# Side-chain replacements in a nanobody against a plant CIA30 domain

The site posed a problem of mixed chemistry: aromatic and aliphatic side chains lay among polar groups on a set of strands, bordered by a short helix and flexible loops. A binder had to cover the greasy parts without stranding polar groups away from water.

The target was an NADH:ubiquinone oxidoreductase intermediate-associated protein 30 (CIA30) domain-containing protein from flowering plants (Mesangiospermae), and the binder was a 122-residue nanobody. All structures and binding effects here were computed, and none was measured.

Target sequence: MQFDGFIDLEAYDTIALRIKGDGRCYISTIYTENWVNSPGQMEDNSWQSFVFVPKDNWYIAKIPLDHYLPTWRGNVIEAKLEMNPSRILGMSLSVNADGGVPGANSGPGDFKLEIDWIKALRTQ

Starting nanobody, the first lead: QVQLQESGGGLVQAGGSLRLSCAASGRTRYISVSGWFRQAPGKEREFVAAVYWLGGATYNADSVKGRFTISRDNAKNTVSLQMNSLKPEDTAVYYCAALLFPKKPLENADYWGQGTQVTVSS

Here is the predicted structure of the unmutated complex.
């Protein structure tokens, strides 16, 4: 999802999602202006965290904004970078098809995810 | 960077119990998955158990289901493995692993402890 202009979440510390899924791990991505994470590239900064989605039950996932790691083309960048929450361009939720733990529902294949709402929260 | 330190290994009789702990320090907010692997001499390293830090979902290898329980304490940045009904075949070096970004398998984790020896005698 790409926003029309910037979203400013400076007043918030957490993304909350009410979701019902299939027991897979999904990747939550926030895109911000500025390509600090992609040296020499014209790509937006990406910041990624994950969400485990319980099977067949509605669940409220709470992802602290400071849990989002700077990434470039799917790789974590170890630079000391912090996301600017006032310059958010978009968000996405994607299937984690490549990773996970043995015994989890993971890898390529069918998936099902229902999203009721997405909210920003201040928990502190 | 994240640093991992295992503790709790030792010698125990078959049928006994041990509790392993893995203390994480450094930039621990970014850990997504923690887990335990083990390696016996002459064998490949094998998965034992894992826990997701957000939501707390846990997974165990079939060989330890019903006997081992992984848990986490986010306030103390620790992951523990309670090992009950221990068998001689559980003898191995146990490694703590932490994965920052779960787009790769836990066996390719970003950070590993140095290991703790568990020996189960007959």
């Amino acid at each position: 999802m790409q926003f029309d202009g910037f979203i400013d979440l400076e007043a918030y510390d957490t993304i909350a999602l009410r979701i019902k899924g299939d027991g897979r791990c999904y990747i939550s991505t926030i895109y911000t202006e500025n390509w600090v994470n992609s040296p020499g590239q014209m790509e937006d900064n990406s910041w990624q965290s994950f969400v485990f989605v319980p099977k067949d039950n509605w669940y409220i996932a709470k992802i602290p904004l400071d849990h989002y790691l700077p990434t470039w083309r799917g790789n974590v960048i170890e630079a000391k970078l912090e996301m600017n929450p006032s310059r958010i361009l978009g968000m996405s939720l994607s299937v984690n098809a490549d990773g996970g733990v043995p015994g989890a529902n993971s890898g390529p294949g069918d998936f099902k995810l229902e999203i009721d709402w997405i909210k920003a929260l201040r928990t502190q | 960077q994240v640093q991992l330190q295992e503790s709790g290994g030792g010698l125990v009789q078959a049928g006994g119990s041990l509790r392993l702990s893995c203390a994480a320090s450094g930039r621990t907010r970014y850990i997504s998955v923690s887990g335990w692997f083990r390696q016996a001499p002459g064998k490949e390293r094998e998965f034992v158990a894992a826990v997701y830090w957000l939501g707390g979902a846990t997974y165990n290898a079939d060989s330890v289901k019903g006997r081992f329980t992984i848990s986490r304490d986010n306030a103390k940045n620790t992951v523990s493995l309670q090992m009950n009904s221990l068998k001689p075949e559980d003898t191995a070096v146990y490694y703590c692993a932490a994965l920052l970004f779960p787009k790769k398998p836990l066996e390719n984790a970003d950070y590993w402890g140095q290991g703790t020896q568990v020996t189960v005698s007959s």

Residues are numbered sequentially along each chain, without an antibody numbering scheme. Every replacement was made in the binder, and each mutant was built from the current lead and compared with it.

## 1. Y52L, L54R and L106T

In CDR2, Y52 rested against target C25, F50, F52 and V101, and L54 against target H67. In CDR3, L106 made a backbone-to-backbone hydrogen bond with target G100. Grafting the three replacements onto the current lead loosened its predicted grip. The mutant could not be placed reliably on the target, and no single replacement could be blamed.

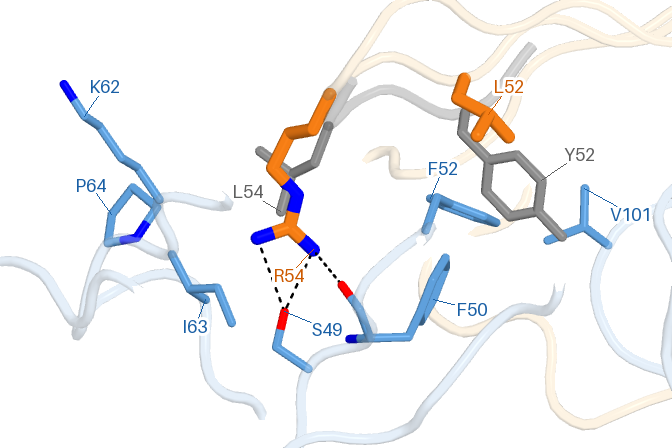
L54R and Y52L near target S49, F50, F52 and V101, with old side chains in gray, new ones in orange and target residues in blue. These views use one predicted model apiece and draw its polar contacts as dashes; only those that persist from model to model count as bonds in the text.

## 2. S32Y, Y52L and K104N

S32 in CDR1 lay against target F50, Y52 occupied its hydrophobic patch, and K104 in CDR3 grazed target D98, G99 and G100. The combined effect was reduced predicted engagement. The binding geometry was again uncertain. Y52L was common to both mutants so far, which cast suspicion on it without isolating it.

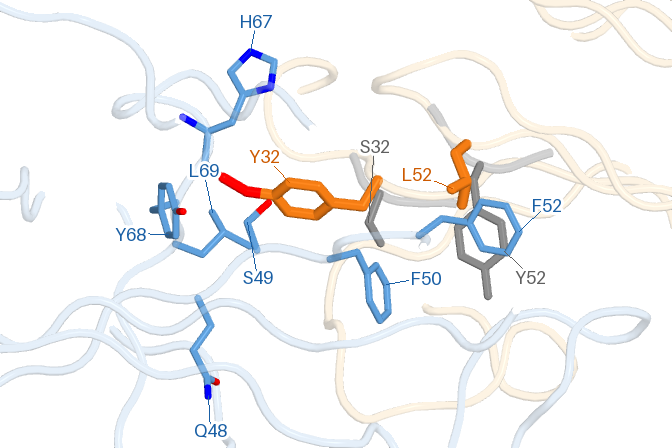
S32Y and Y52L near target Q48, F50, F52 and H67.

## 3. Y52K

This mutant changed only the tyrosine that met target C25, F50, F52 and V101. Predicted binding deteriorated. No dependable pose emerged, but a flexible, charged lysine was plausibly a poor substitute for a broad ring among nonpolar neighbours.

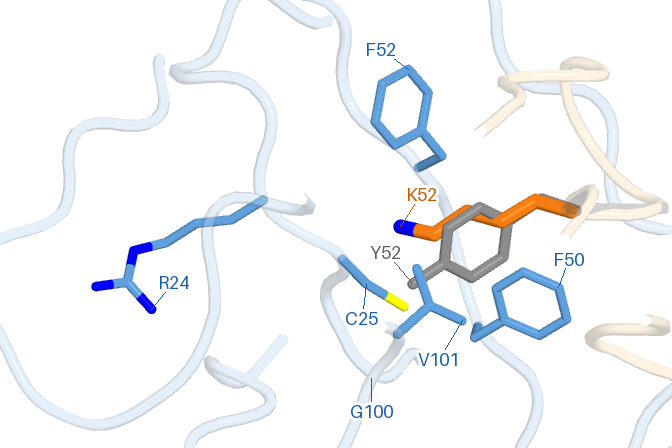
Y52K laid onto the earlier design's pose, beside target C25, F50, F52 and V101.

## 4. K103W

K103 in CDR3 leaned on target I27. With tryptophan there, the binder was predicted to grip about as well as before, and the replacement was not kept. Its placement was too uncertain to show whether the larger ring found any useful contact.

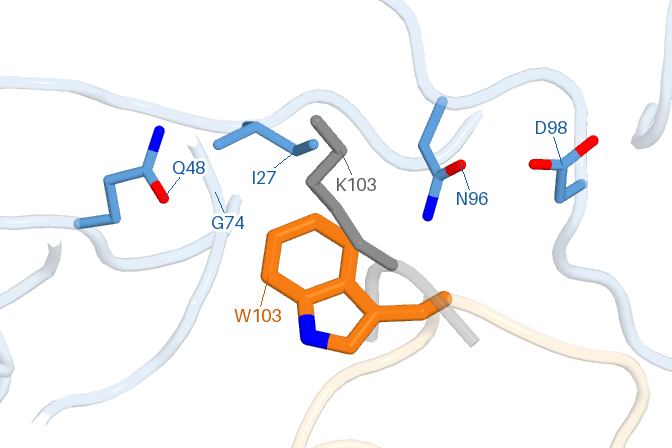
K103W with target I27, Q48, G74, N96 and D98.

## 5. L100D

L100 in CDR3 only brushed target L69. The aspartate form was computed to perform on a par with the current lead, which stayed in place. D100 brushed the same residue, so the position was probably exposed enough in this design to tolerate a charge.

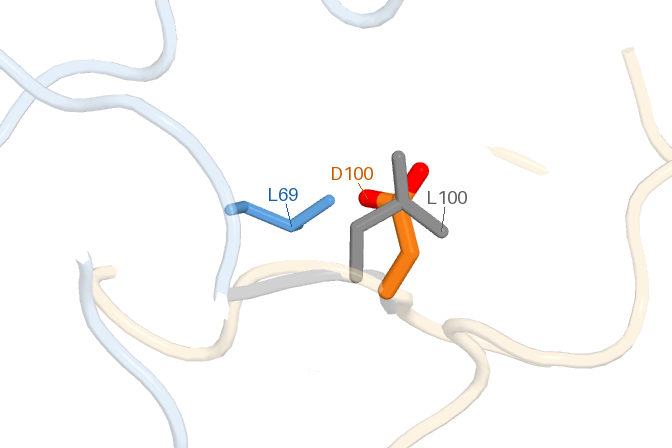
L100D beside target L69.

## 6. S32P

S32 contacted the ring of target F50. Putting proline there left the predicted grip unchanged, and it was not adopted. P32 kept the contact. Binder Y30 gained a hydrogen bond to target S49 but left L69, while binder W53 and L54 reached target H67 and I63, respectively. These shifts apparently brought no net benefit.

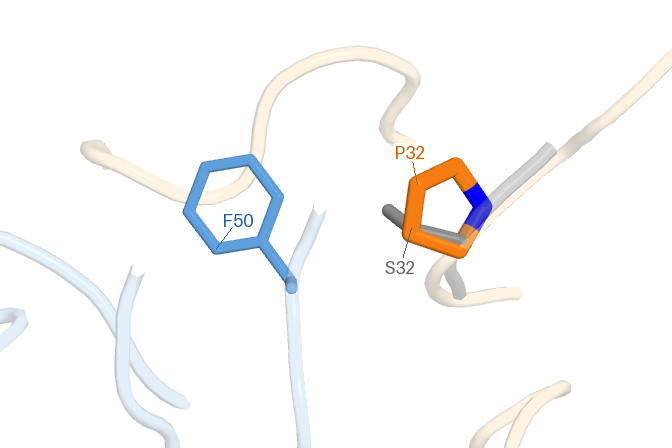
S32P beside target F50.

## 7. Y52E

Glutamate replaced the ring lying among target C25, F50, F52 and V101. Predicted engagement fell relative to the current lead, and the pose was unreliable. Both charges had now fared poorly here, suggesting that the patch needed a largely nonpolar partner.

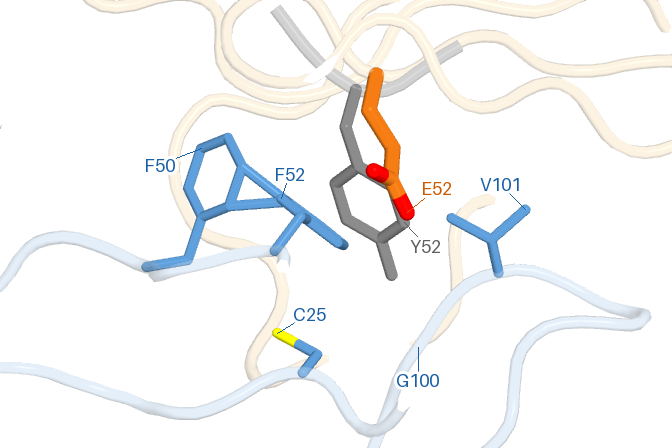
Y52E with target C25, F50, F52 and V101.

## 8. A57L

A57 in CDR2 touched target F52. With leucine, predicted binding held steady, and the current lead was retained. L57 still met F52. Binder I31 gained a backbone hydrogen bond to target H67 and binder L54 reached I63, but binder Y59 lost target V101 and A104. Extra bulk seemed merely to redistribute contacts.

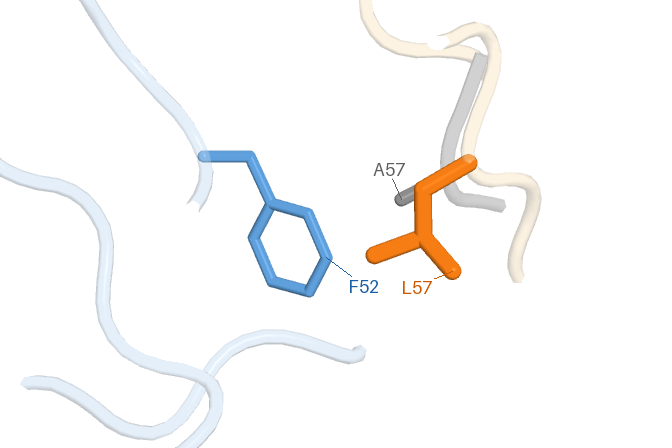
A57L beside target F52.

## 9. Y30G

Y30 in CDR1 lay across target H67 and L69. With glycine, the binder was predicted to grip better, and this mutant became the current lead.

G30 made only glancing contact with those residues. Elsewhere, binder L54 gained target I63, binder L100 settled against L69, and binder F101 reached F50, while S32 and Y52 lost that ring. Removing the tyrosine, or freeing the backbone, may have let the other loops seat more favorably.

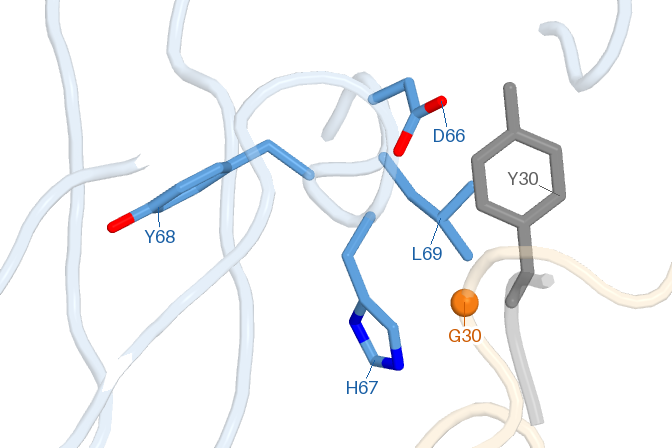
Y30G with target D66, H67, Y68 and L69.

## 10. V33E

V33 in CDR1 sat against target V101. The glutamate form was predicted to perform far worse than the current lead. E33 still touched V101, and binder S32 regained target F50, but binder F101 lost target L69 and binder K103 lost F50. The likely cost was stripping water from a carboxylate to press it against a valine.

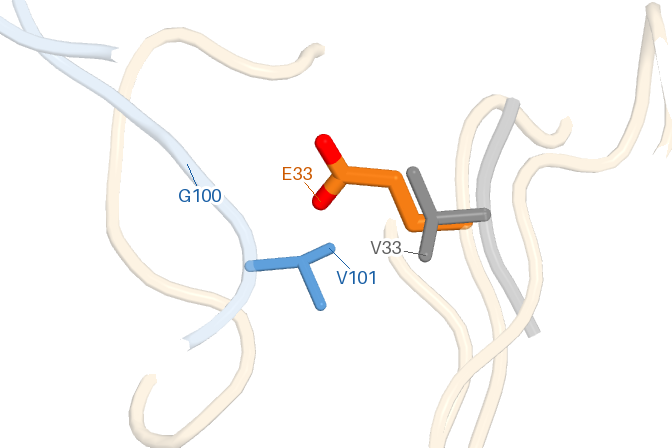
V33E with target G100 and V101.

## 11. Y52F

In the current lead, Y52 contacted target C25, F52 and V101. Removing just its hydroxyl loosened the predicted grip. The phenylalanine kept the same partners, while binder S32 gained target F50 and binder K103 lost D98. These contacts did not clearly explain the decline, but a nonpolar ring alone appeared insufficient.

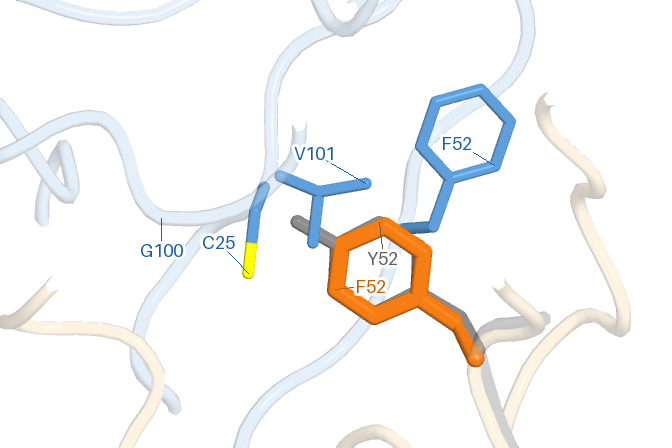
Y52F with target C25, F52, G100 and V101.

## 12. F101L

F101 in CDR3 spread over target Q48, F50, L69, T71 and V76. Leucine improved predicted engagement and was carried forward.

L101 fitted against target Q48, S49 and V76. Binder S32 and Y52 recovered target F50, and binder R29 gained packing with H67. In exchange, binder P102 lost its backbone hydrogen bond to target N96, and binder K103 lost F50 and D98. The smaller hydrophobic side chain may have let CDR1 and CDR2 close in on F50.

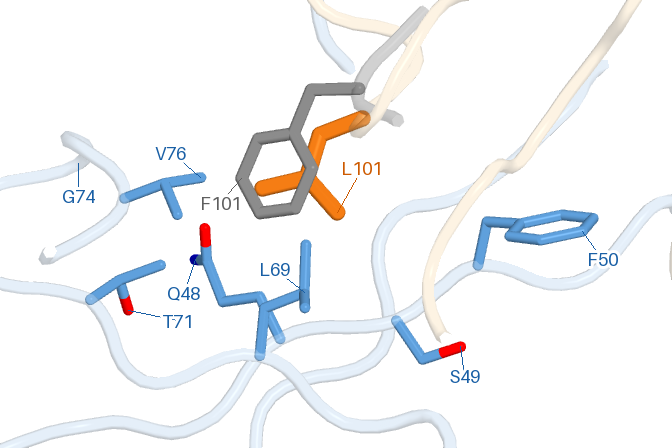
F101L with target Q48, S49, F50, L69, T71 and V76.

## 13. R29N, L54R and Y59V

R29 in CDR1 touched target D66 and H67, forming a salt bridge with D66. L54 met target F50 and P64, and binder Y59 covered target F52, V101, G103 and A104. Predicted binding improved, and all three replacements entered the current lead.

N29 kept H67 but gave up the salt bridge, and V59 only skimmed target P102 and G103. R54 hydrogen-bonded to target S49, H67 and the backbone of F50, while lying along F50 and I63. Arginine's aliphatic stem and polar tip plausibly suited this mixed surface, although its contribution was not isolated. L54R had also appeared in mutant 1, so its value may have depended on the accompanying residues.

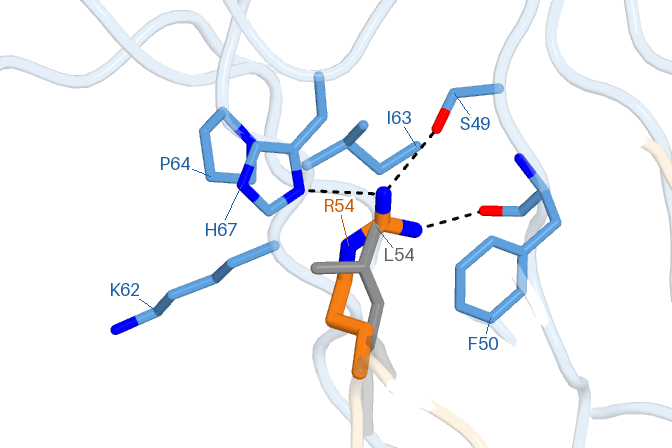
L54R with target S49, F50, I63, P64 and H67.

## 14. A57P

A57 still rested on target F52. With proline, the binder was predicted to grip better, and the mutant became the current lead. P57 kept that contact, and binder P102 regained its backbone hydrogen bond to target N96, while binder R27 lost E78. Since leucine had brought no gain in an earlier lead, stiffening of CDR2 was a likelier explanation than added hydrophobic bulk.

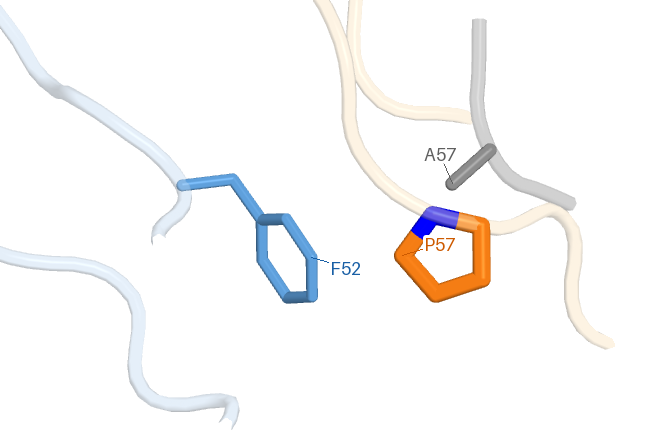
A57P beside target F52.

## 15. R54Y, G55L and P105Q

R54 hydrogen-bonded to target S49 and the F50 backbone and lay against F50 and I63. G55 in CDR2 grazed target Y59, and P105 in CDR3 touched target D98. This form was predicted to perform far worse than the current lead.

Y54 contacted F50 and hydrogen-bonded to H67, but lacked the arginine's bonds to the strand. L55 skimmed target F52 and Y59, and Q105 moved to G100. Binder V59 gained target G103, while binder P102 lost its bond to N96. Lost hydrogen bonds or altered loop shapes could have been responsible, and the replacements could not be separated.

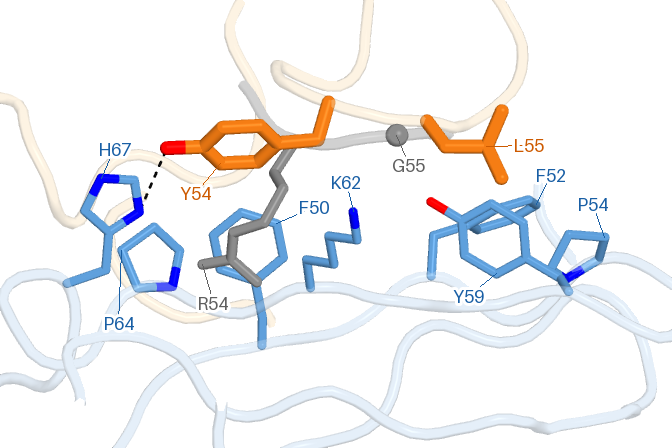
R54Y and G55L with target F50, F52, Y59, P64 and H67.

## 16. L101H

L101 nestled against target Q48, S49 and V76. Grafting histidine onto the current lead greatly loosened its predicted grip. H101 hydrogen-bonded to Q48 and touched G74 and V76, but binder K103 lost its hydrogen bonds to Q48 and the G74 backbone, and binder Y52 lost target F52. The polar ring seemed to gain its own bond at a neighbour's expense.

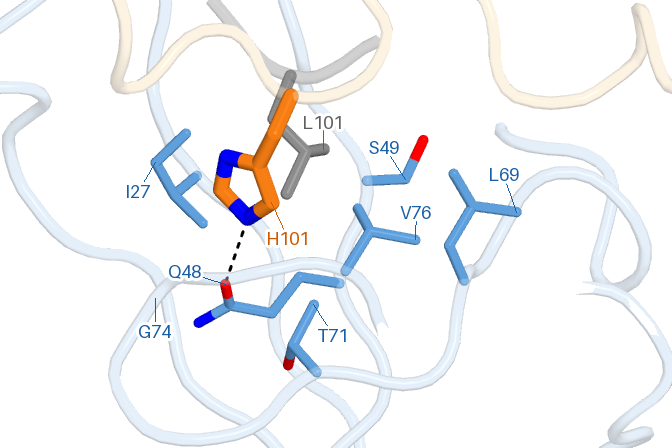
L101H with target Q48, S49, G74 and V76.

## 17. L106D

L106 was paired with target G100 through a backbone hydrogen bond. Aspartate reduced predicted engagement, and D106 made no lasting contact with the target. Binder V33 and A50 slid from target V101 to F50 and P102, respectively. Binder Y52 gained a hydrogen bond to the backbone of target P102, and R54 lost its packing with F50. The leucine had probably helped position its own backbone for the bond.

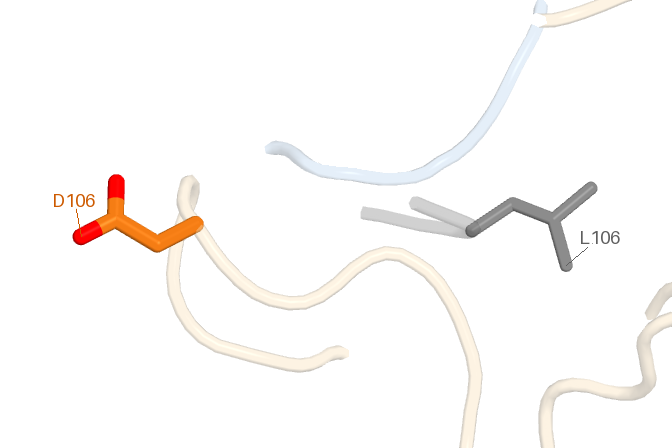
L106D with the old binder laid onto the new pose, where no target residue was close enough to draw.

## The final design

Mutant 14 was the best overall, carrying R29N, Y30G, L54R, A57P, Y59V and F101L. Its predicted binding was far better than that of the starting nanobody, and its interface was modelled with confidence.

Final sequence: QVQLQESGGGLVQAGGSLRLSCAASGRTNGISVSGWFRQAPGKEREFVAAVYWRGGPTVNADSVKGRFTISRDNAKNTVSLQMNSLKPEDTAVYYCAALLLPKKPLENADYWGQGTQVTVSS

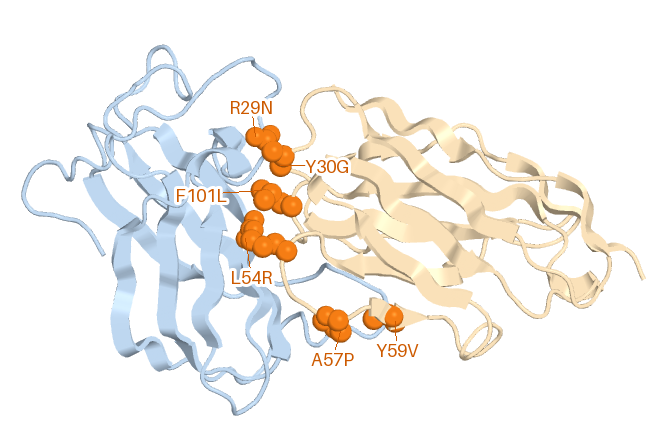
The whole final complex, with the target in pale blue, the binder in pale orange and side chains differing from the start as orange spheres.

## What this target wanted from a binder

The predictions favored a hydrophobic core around target C25, F50, F52 and V101. At binder position 52, tyrosine beat every alternative tried. Beside it, they favored nonpolar valine at 33, proline at 57 and, with less direct evidence, arginine at 54 to bond with target S49 and the F50 backbone.

In CDR3, they favored leucine at 101 against target Q48, S49 and V76, and leucine at 106 with its backbone paired to target G100. Binder P102 and K103 added hydrogen bonds to target N96, Q48 and G74, although tryptophan had been tolerated at 103 early on. In CDR1, glycine was preferred to tyrosine at 30, and the salt bridge from position 29 appeared dispensable.

The predictions argued against charge at binder positions 33, 52 and 106, against rings at 101, and against adding a hydrogen bond that displaced a neighbour's.